Tuning a minibinder against a DUF4304 protein

Our target is a DUF4304 domain-containing protein from Actinomycetota, possibly one domain of a longer chain.

The target's sequence: MQPLTAQDVFRATMRDEIAPALRELGFKGSGQVYLLPSETHWAMLSFQKSASSDAAGVRFAVNFDVTTKQEWDHRRRAFGAPARPSPSWLSRGSIADQPWPGGGWMQHWWHLRINEAVRPLVDDVLSRIEHEALPAMRASMAKPSG

We start from this 65-residue minibinder: MLSRREIAFLIFRHLSRDFWRSFEAAIRAAGSDAEEDRAVAEHRPKFEQLQALVRQYNLDNYDDR

Predicted starting complex, target first:
Amino acid sequence: MQPLTAQDVFRATMRDEIAPALRELGFKGSGQVYLLPSETHWAMLSFQKSASSDAAGVRFAVNFDVTTKQEWDHRRRAFGAPARPSPSWLSRGSIADQPWPGGGWMQHWWHLRINEAVRPLVDDVLSRIEHEALPAMRASMAKPSG
Amino acid sequence: MLSRREIAFLIFRHLSRDFWRSFEAAIRAAGSDAEEDRAVAEHRPKFEQLQALVRQYNLDNYDDR
Repeated sequence: MQPLTAQDVFRATMRDEIAPALRELGFKGSGQVYLLPSETHWAMLSFQKSASSDAAGVRFAVNFDVTTKQEWDHRRRAFGAPARPSPSWLSRGSIADQPWPGGGWMQHWWHLRINEAVRPLVDDVLSRIEHEALPAMRASMAKPSG
Repeated sequence: MLSRREIAFLIFRHLSRDFWRSFEAAIRAAGSDAEEDRAVAEHRPKFEQLQALVRQYNLDNYDDR
């Protein structure tokens, strides 16, 4: 019997805890990329794993962005953007550490460690998505142009 | 500690944000198909530089394989 890795725990946590909660909040998707459906906007939230993640720990950040479908069509015509957004095209925002008002560059990184309970981490991730990322995304989606 | 890929992603995101703002501004200012074509042509070299970063650092791969 193989012991579970932090990668295994992360995958299970996303599948069993975070994705169902995101779907309750109106997102569609699975794995690490989720969309808020809209007739007028592309709105994407994604989980960026650290390249330094290993069997003992996974570090990840939450990125999000919103653009109008009109602007997306400009990118498709001019530069061949895919029909559906991917992270390199639509990830200009992140959940960031709150005490950094002038420096929104530093993403907040969660660290899932194999020997620690995941519930506090899951609760914090979902709370920040619901109370920080989602309101920002919805505010951007309410604008007539991006 | 951030890896080279994570640092590259932050740099890419900053540059990409500025790039798309510039491109959309140029498209909104264009009054003809010819002006739009010129805006695209003027932005293509920087777009290719950004895409090179995506390829070099595999920035679109959020699902580790």

The site spans the target's helices, strands and loops, with an aromatic patch at Phe79 and Trp89 and polar stretches around Gln32, Ser50 and Ser88. The binder meets it with two helices and a tail. Every structure here, and every verdict on binding, is computed rather than measured. Swaps are always in the binder, and each trial is compared with the working design, our best so far.

Trial 1. Should Arg28Thr/Asn61Asp be made, recognition of the target is predicted to improve. The binder gives up Arg28's salt bridge to the target's Glu71, and position 61 has no steady partner before or after. The contacts don't explain the gain, though that bridge seems dispensable. Both swaps enter the working design.

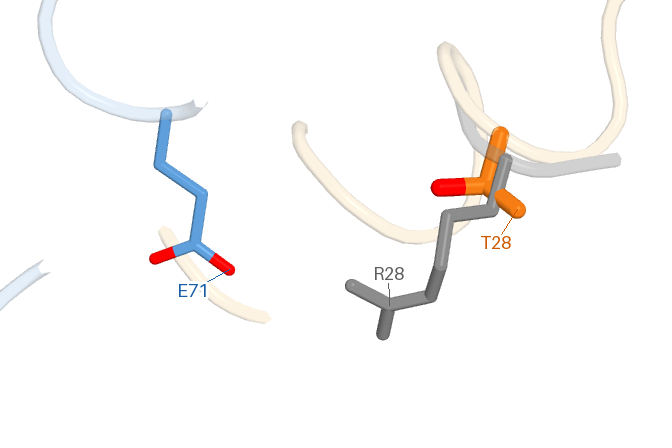
Arg28Thr beside the target's Glu71, with the old side chain gray, the new one orange and target residues blue. Only one of the repeated predictions is pictured each time, with dashes for its possible hydrogen bonds; some don't hold up in repeat predictions, and the text doesn't count them.

Trial 2. In the presence of Glu6Met/Arg13Gln/Asp63Ser, predicted binding appears diminished. Methionine keeps Glu6's packing against the target's Trp109, but cannot replace its hydrogen bond to Ser50 or salt bridge to Arg59. Ser63 lets go of the target's Gln32. Gln13 finds new hydrogen bonds along the target's Ser91 to Ser94, apparently too little compensation.

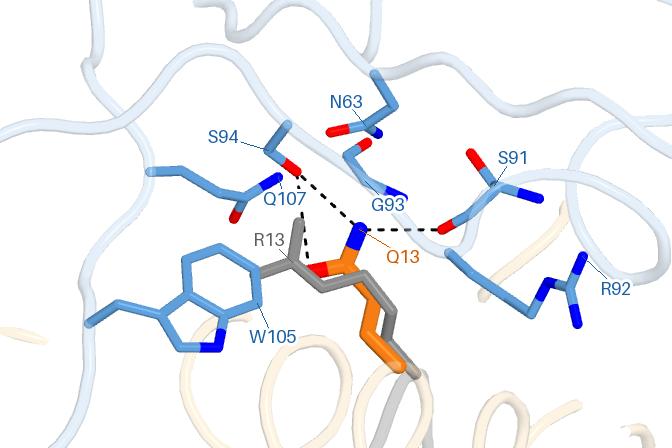
Arg13Gln with target residues including Ser91, Arg92, Gly93 and Ser94.

Trial 3. A quick look at Phe19Val/Asp60Asn: it seems to hurt predicted binding badly. No reliable pose emerges, so we know only what was there before. Phe19 rested on the target's Phe79, and Asp60 hydrogen-bonded to its Ser86 and Ser88. Valine has less reach and asparagine lacks the charge, so either could matter.

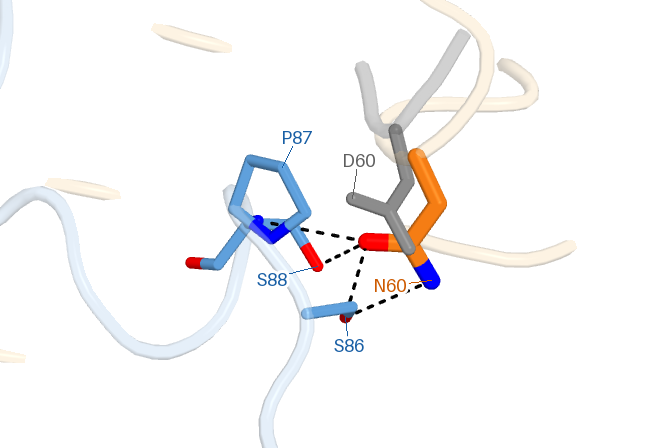
Asp60Asn with the target's Ser86, Pro87 and Ser88.

Trial 4. Should Phe12Met/Arg17Asp be made, we expect recognition to deteriorate. Asp17 turns simple packing against the target's Arg92 into a salt bridge, which sounds attractive. But Met12 loses the ring's contact with the target's Ser88, the pose shifts, and the binder's first residues surrender contacts with Ser50, Ala51 and Trp109.

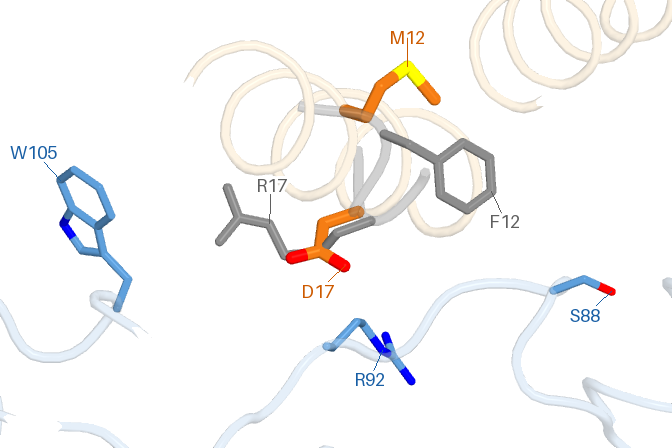
Arg17Asp and Phe12Met with the target's Ser88, Arg92 and Trp105.

Trial 5. With His14Phe/Phe47Val present, modelled binding appears greatly diminished. Position 14 has no steady target contact either way. Val47 still touches the target's Phe79 and Trp89, but the binder's Phe19 loses Phe79. Perhaps a small branched side chain supports this aromatic cluster poorly, although the swap at 14 may contribute.

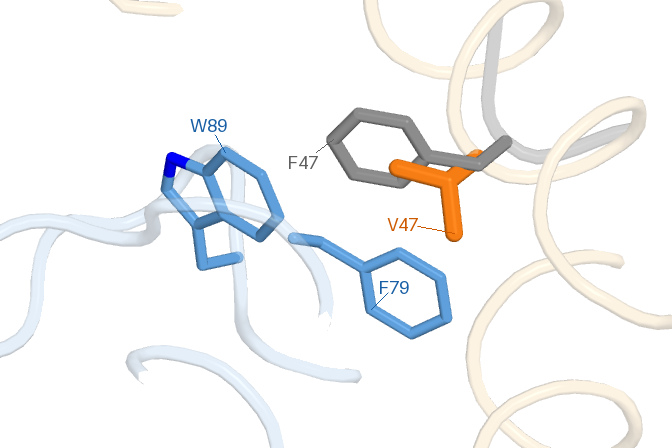
Phe47Val with the target's Phe79 and Trp89.

Trial 6. Next, Phe12Leu/Arg44Lys/Arg65Val seems to hurt predicted binding. Leu12 leaves the target's Ser88, and the pose shifts again. Lys44 keeps the charge, yet loses arginine's hydrogen bond to the backbone of the target's Ala78 and only grazes Phe79. Position 65 is marginal before and after.

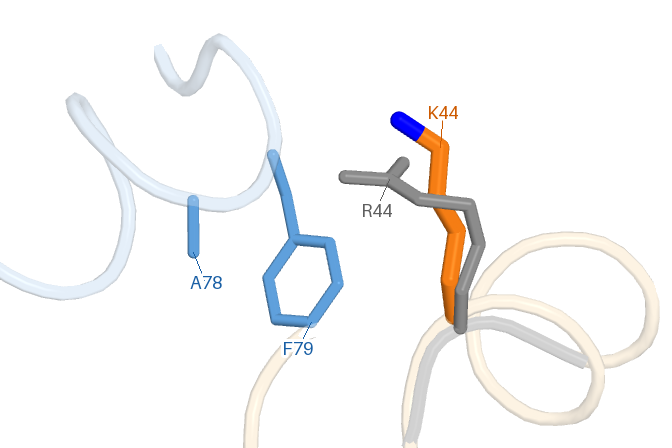
Arg44Lys with the target's Ala78 and Phe79.

Trial 7. Make Glu6Ser/Phe19Leu/Asp63Asn, and recognition is predicted to deteriorate sharply. Ser6 holds none of glutamate's partners, Leu19 loses the target's Phe79, and Asn63 merely brushes its Gln32, without the former backbone hydrogen bonds. Separate parts of the interface loosen together, so we can't apportion blame.

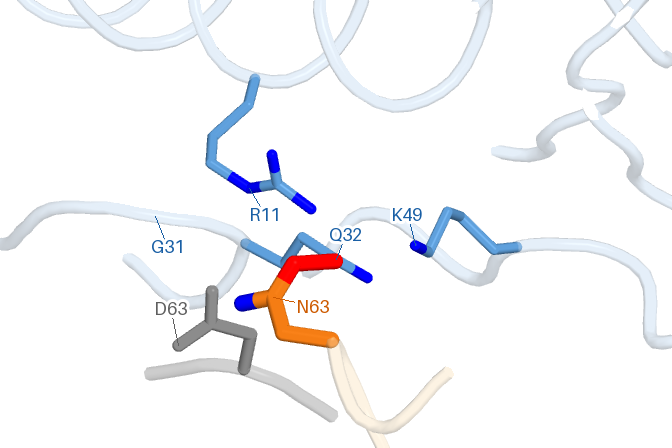
Asp63Asn with the target's Arg11, Gly31, Gln32 and Lys49.

Trial 8. In the presence of Glu6Arg/Phe23Tyr/Val40Glu, computed binding appears severely diminished. There is no trustworthy pose to inspect. Arg6 would put a positive charge where glutamate paired with the target's Arg59. Tyr23 and Glu40 would bring polar groups to positions that packed against its Ala78 and Phe79. Any of these could be costly.

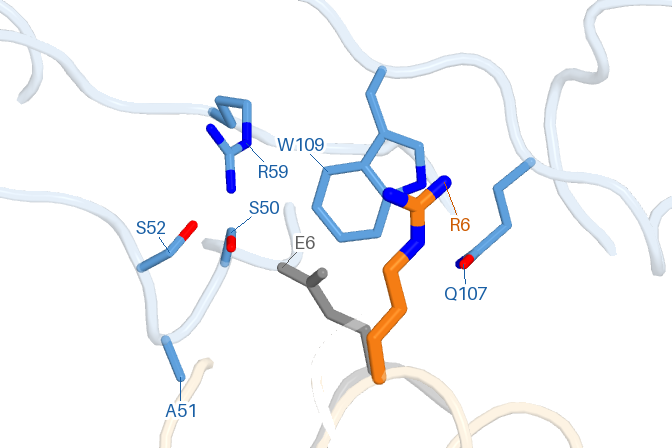
Glu6Arg with target residues including Ser50, Arg59 and Trp109.

Trial 9. Our quick read on Phe12Pro/Val54Ala: it seems to hurt predicted binding a great deal. Both old side chains leaned on the target's Ser88, and neither replacement does. Proline may also distort the first helix. The pose shifts, and the binder's Glu6 parts from the target's Ser50.

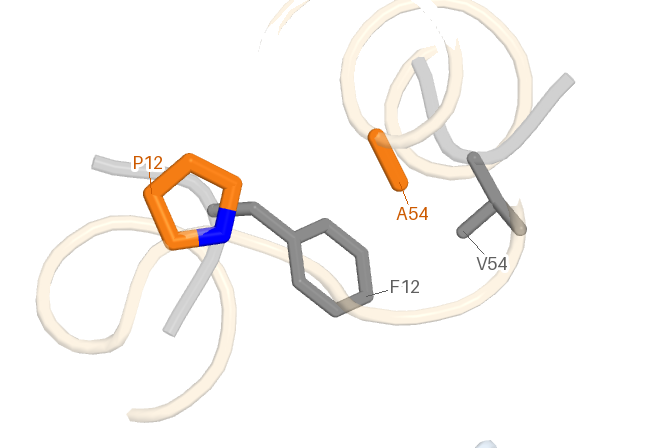
Val54Ala and Phe12Pro, with the old binder laid onto the new pose and no target residue close enough to draw.

Trial 10. Should Arg5Pro/Leu10Phe be made, recognition is expected to continue essentially unaltered. Pro5 packs against the target's Ala51 as arginine did, and proline is generally easier to accommodate at a helix's start. Phe10 trades the target's Gln107 for Trp100 and Met106. We keep the working design.

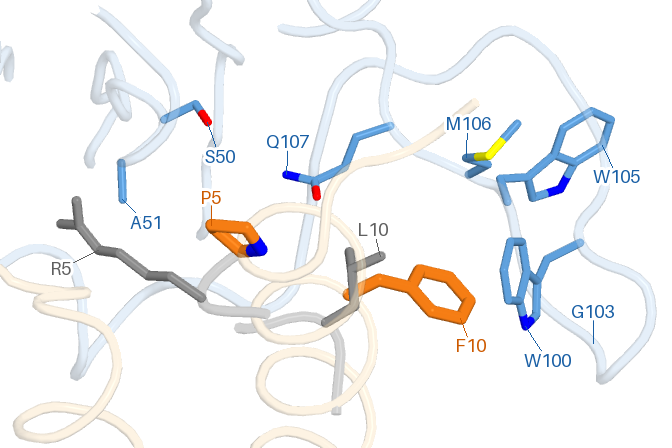
Leu10Phe and Arg5Pro with target residues including Ala51, Trp100, Met106 and Gln107.

Trial 11. With Phe9Ser/Phe12His/Gln56Glu in place, predicted binding appears enhanced. Phe9 lay against the target's polar Gln48, Asn63 and Gln107; serine instead hydrogen-bonds to Gln48, plausibly a better chemical match. His12 keeps a ring against the target's Ser88, and position 56 stays without a steady partner. The binder's Ser3 also gains a hydrogen bond to the target's Ser50. The credit can't be divided, and all three swaps join the working design.

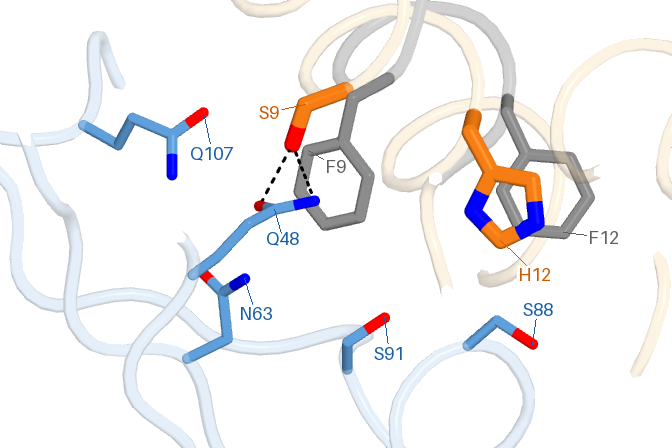
Phe9Ser and Phe12His with target residues including Gln48, Asn63, Ser88 and Gln107.

Trial 12. Arg5Phe/His12Tyr/Tyr62Thr seems about neutral for predicted binding. Phe5 still packs against the target's Ser50 and Ala51, while Tyr12 stays on Ser88 and hydrogen-bonds to its backbone. Of Tyr62's broad footprint, including the target's Val33, Phe47 and Pro87, threonine retains only Gln32. That contact may be expendable, or its loss offset. The working design stands.

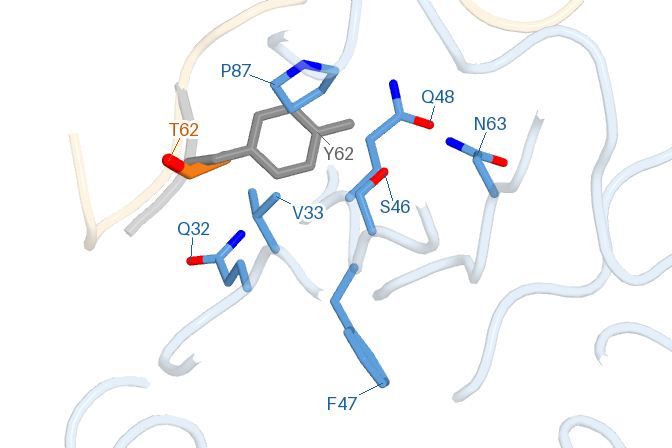
Tyr62Thr with target residues including Gln32, Val33, Phe47 and Pro87.

Trial 13. Should Arg5Asn/Leu10Gly/Phe47His be made, we expect recognition to stay about the same. Asn5 hydrogen-bonds to the backbone of the target's Ala51. Gly10 gives up nearly all of leucine's packing on the target's Trp100 and Gln107, suggesting that bulk is optional here. His47 keeps a flat ring against the target's Phe79 and Trp89. Nothing is carried forward.

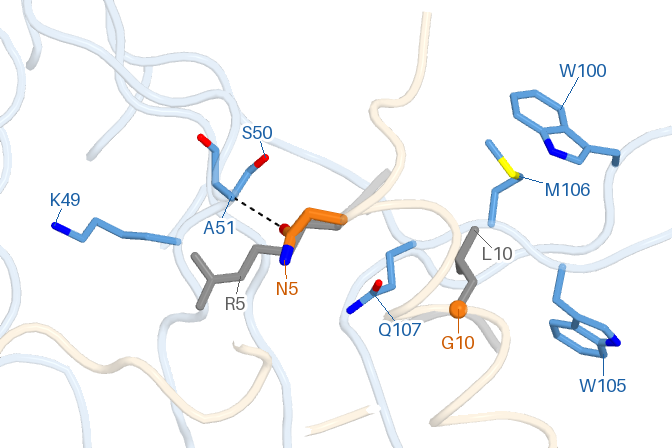
Arg5Asn and Leu10Gly with target residues including Ala51, Trp100 and Gln107.

Trial 14. In the presence of Arg17Gln/Phe47Tyr, modelled binding appears much diminished. Gln17 still lies against the target's Arg92, and Tyr47 retains Phe79 and Trp89 while adding Arg75. The binder's Arg13 does slip off the target's Arg92 and Gly93, but it also did so in the neutral trial 12. The contacts leave this drop unexplained.

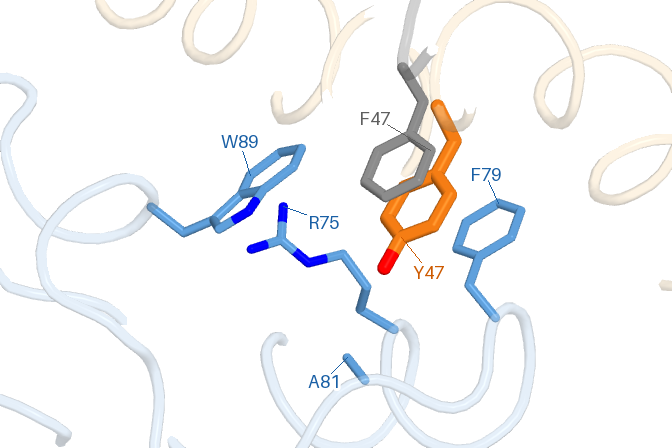
Phe47Tyr with the target's Arg75, Phe79, Ala81 and Trp89.

Trial 15. Turning to Phe23Tyr/Leu59Phe/Tyr62Phe, this seems to hurt predicted binding severely. No dependable pose appears. Leu59 scarcely met the target, and Tyr62 has already been replaced without net cost. Suspicion falls on Tyr23, shared with trial 8, whose hydroxyl may fit poorly by the target's His74, Ala78 and Phe79, though it is never tested alone.

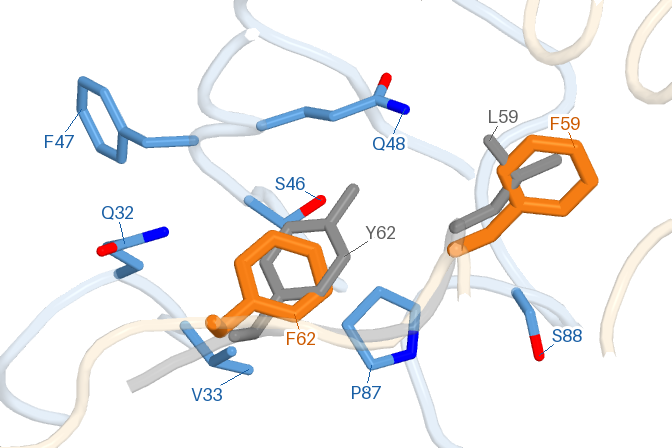
Tyr62Phe and Leu59Phe with target residues including Gln32, Phe47, Gln48 and Pro87.

Trial 16. Should Ser9Asn/Phe19Val/Asp60Pro be made, recognition is predicted to deteriorate steeply. Asn9 hydrogen-bonds to the target's Gln48 and Gln107, but Val19 loses Phe79. Pro60 packs on the target's Pro87 and makes a backbone hydrogen bond with Ser88, yet cannot reproduce aspartate's side-chain bonds to the serines. The same pair of positions changed in trial 3.

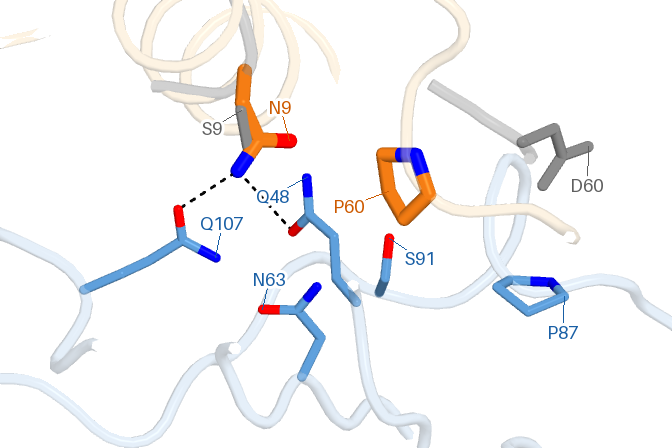
Asp60Pro and Ser9Asn, with the old binder laid onto the new pose, near target residues including Gln48, Pro87 and Gln107.

Trial 17. With Arg5Leu/Arg44Tyr present, computed binding appears greatly diminished. Both swaps keep their packing but lose hydrogen bonds to the target's backbone, at Lys49 and Ala78 respectively. The binder's Val40 also leaves the target's Phe79. Since position 5 has accepted very different residues, losing Arg44 is the likelier cause.

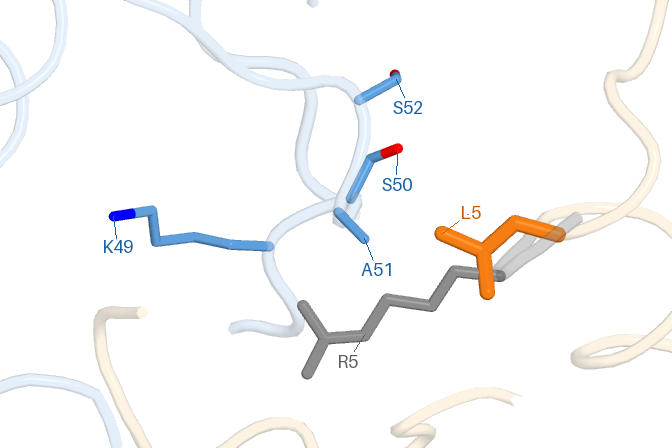
Arg5Leu with the target's Lys49, Ser50, Ala51 and Ser52.

Trial 18. A quick pass over Asp18Glu/Glu24Asp/Asp63Gly: it seems to hurt predicted binding heavily. Position 18 has no steady partner either way. Asp24 exchanges a hydrogen bond to the target's His74 for a salt bridge to Arg75, still near the like-charged Glu71. Gly63 forfeits aspartate's salt bridge to the target's Arg11 and its backbone bonds with Gln32, probably loosening the tail.

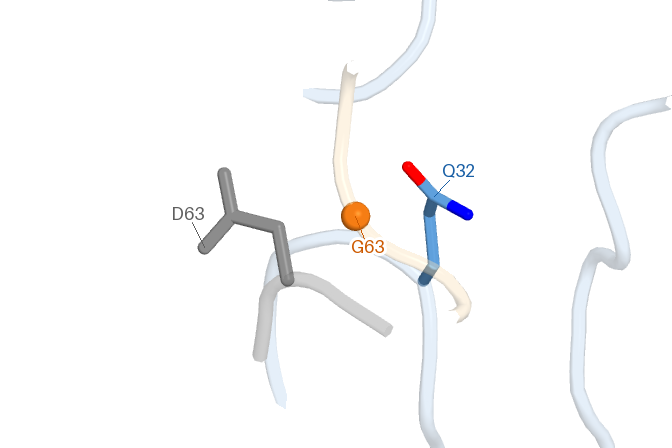
Asp63Gly near the target's Gln32, with the old binder laid onto the new pose.

Trial 19. Should Ser3Ala/Phe47Trp/Asp63Gly be made, we expect recognition to deteriorate. Ala3 has no hydroxyl to offer the target's Ser50. The larger Trp47 reaches the same aromatic partners as phenylalanine. Gly63 again abandons the target's Arg11 and Gln32, and a new backbone hydrogen bond to Lys49 apparently doesn't compensate.

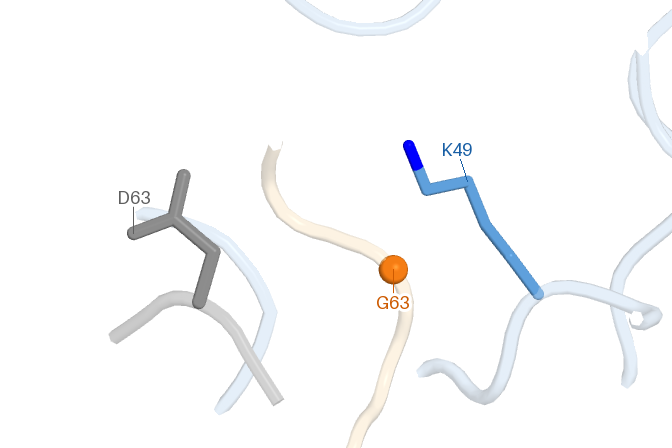
Asp63Gly near the target's Lys49, with the old binder laid onto the new pose.

The best design overall is therefore that of trial 11, carrying Phe9Ser/Phe12His/Arg28Thr/Gln56Glu/Asn61Asp. It has a confidently modelled interface and is predicted to bind better than the start.

Its sequence: MLSRREIASLIHRHLSRDFWRSFEAAITAAGSDAEEDRAVAEHRPKFEQLQALVREYNLDDYDDR

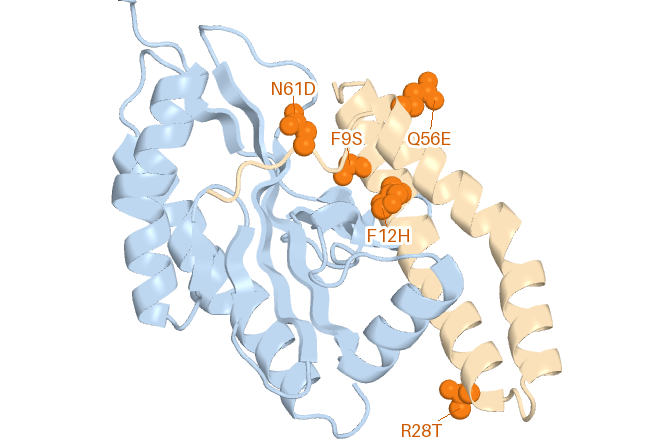
The final complex, with the target pale blue, the binder pale orange and side chains that differ from the start as orange spheres.

So what does this target want? Swaps always came in groups, so our advice is inference. Around the target's Phe79 and Trp89, the predictions favor an aromatic cluster: the binder's Phe19, Phe23 and the untested Trp20, with phenylalanine or histidine at 47. Alongside, they favor Arg44, which reaches the backbone of the target's Ala78.

On the polar side, they favor acidic binder residues: Glu6 for the target's Ser50 and Arg59, Asp60 for Ser86 and Ser88, and Asp63 for Arg11 and Gln32. Binder position 12 does best with a ring against the target's Ser88, and serine at 9 appears to suit its Gln48. Binder positions 5 and 10 look permissive.

The predictions argue against aliphatic residues at binder positions 12 and 19, tyrosine at 23, valine, tyrosine or tryptophan at 47, and removing those acidic side chains. Above all, they favor preserving this network, since a new salt bridge or hydrogen bond often accompanies weaker predicted binding when established contacts go with it.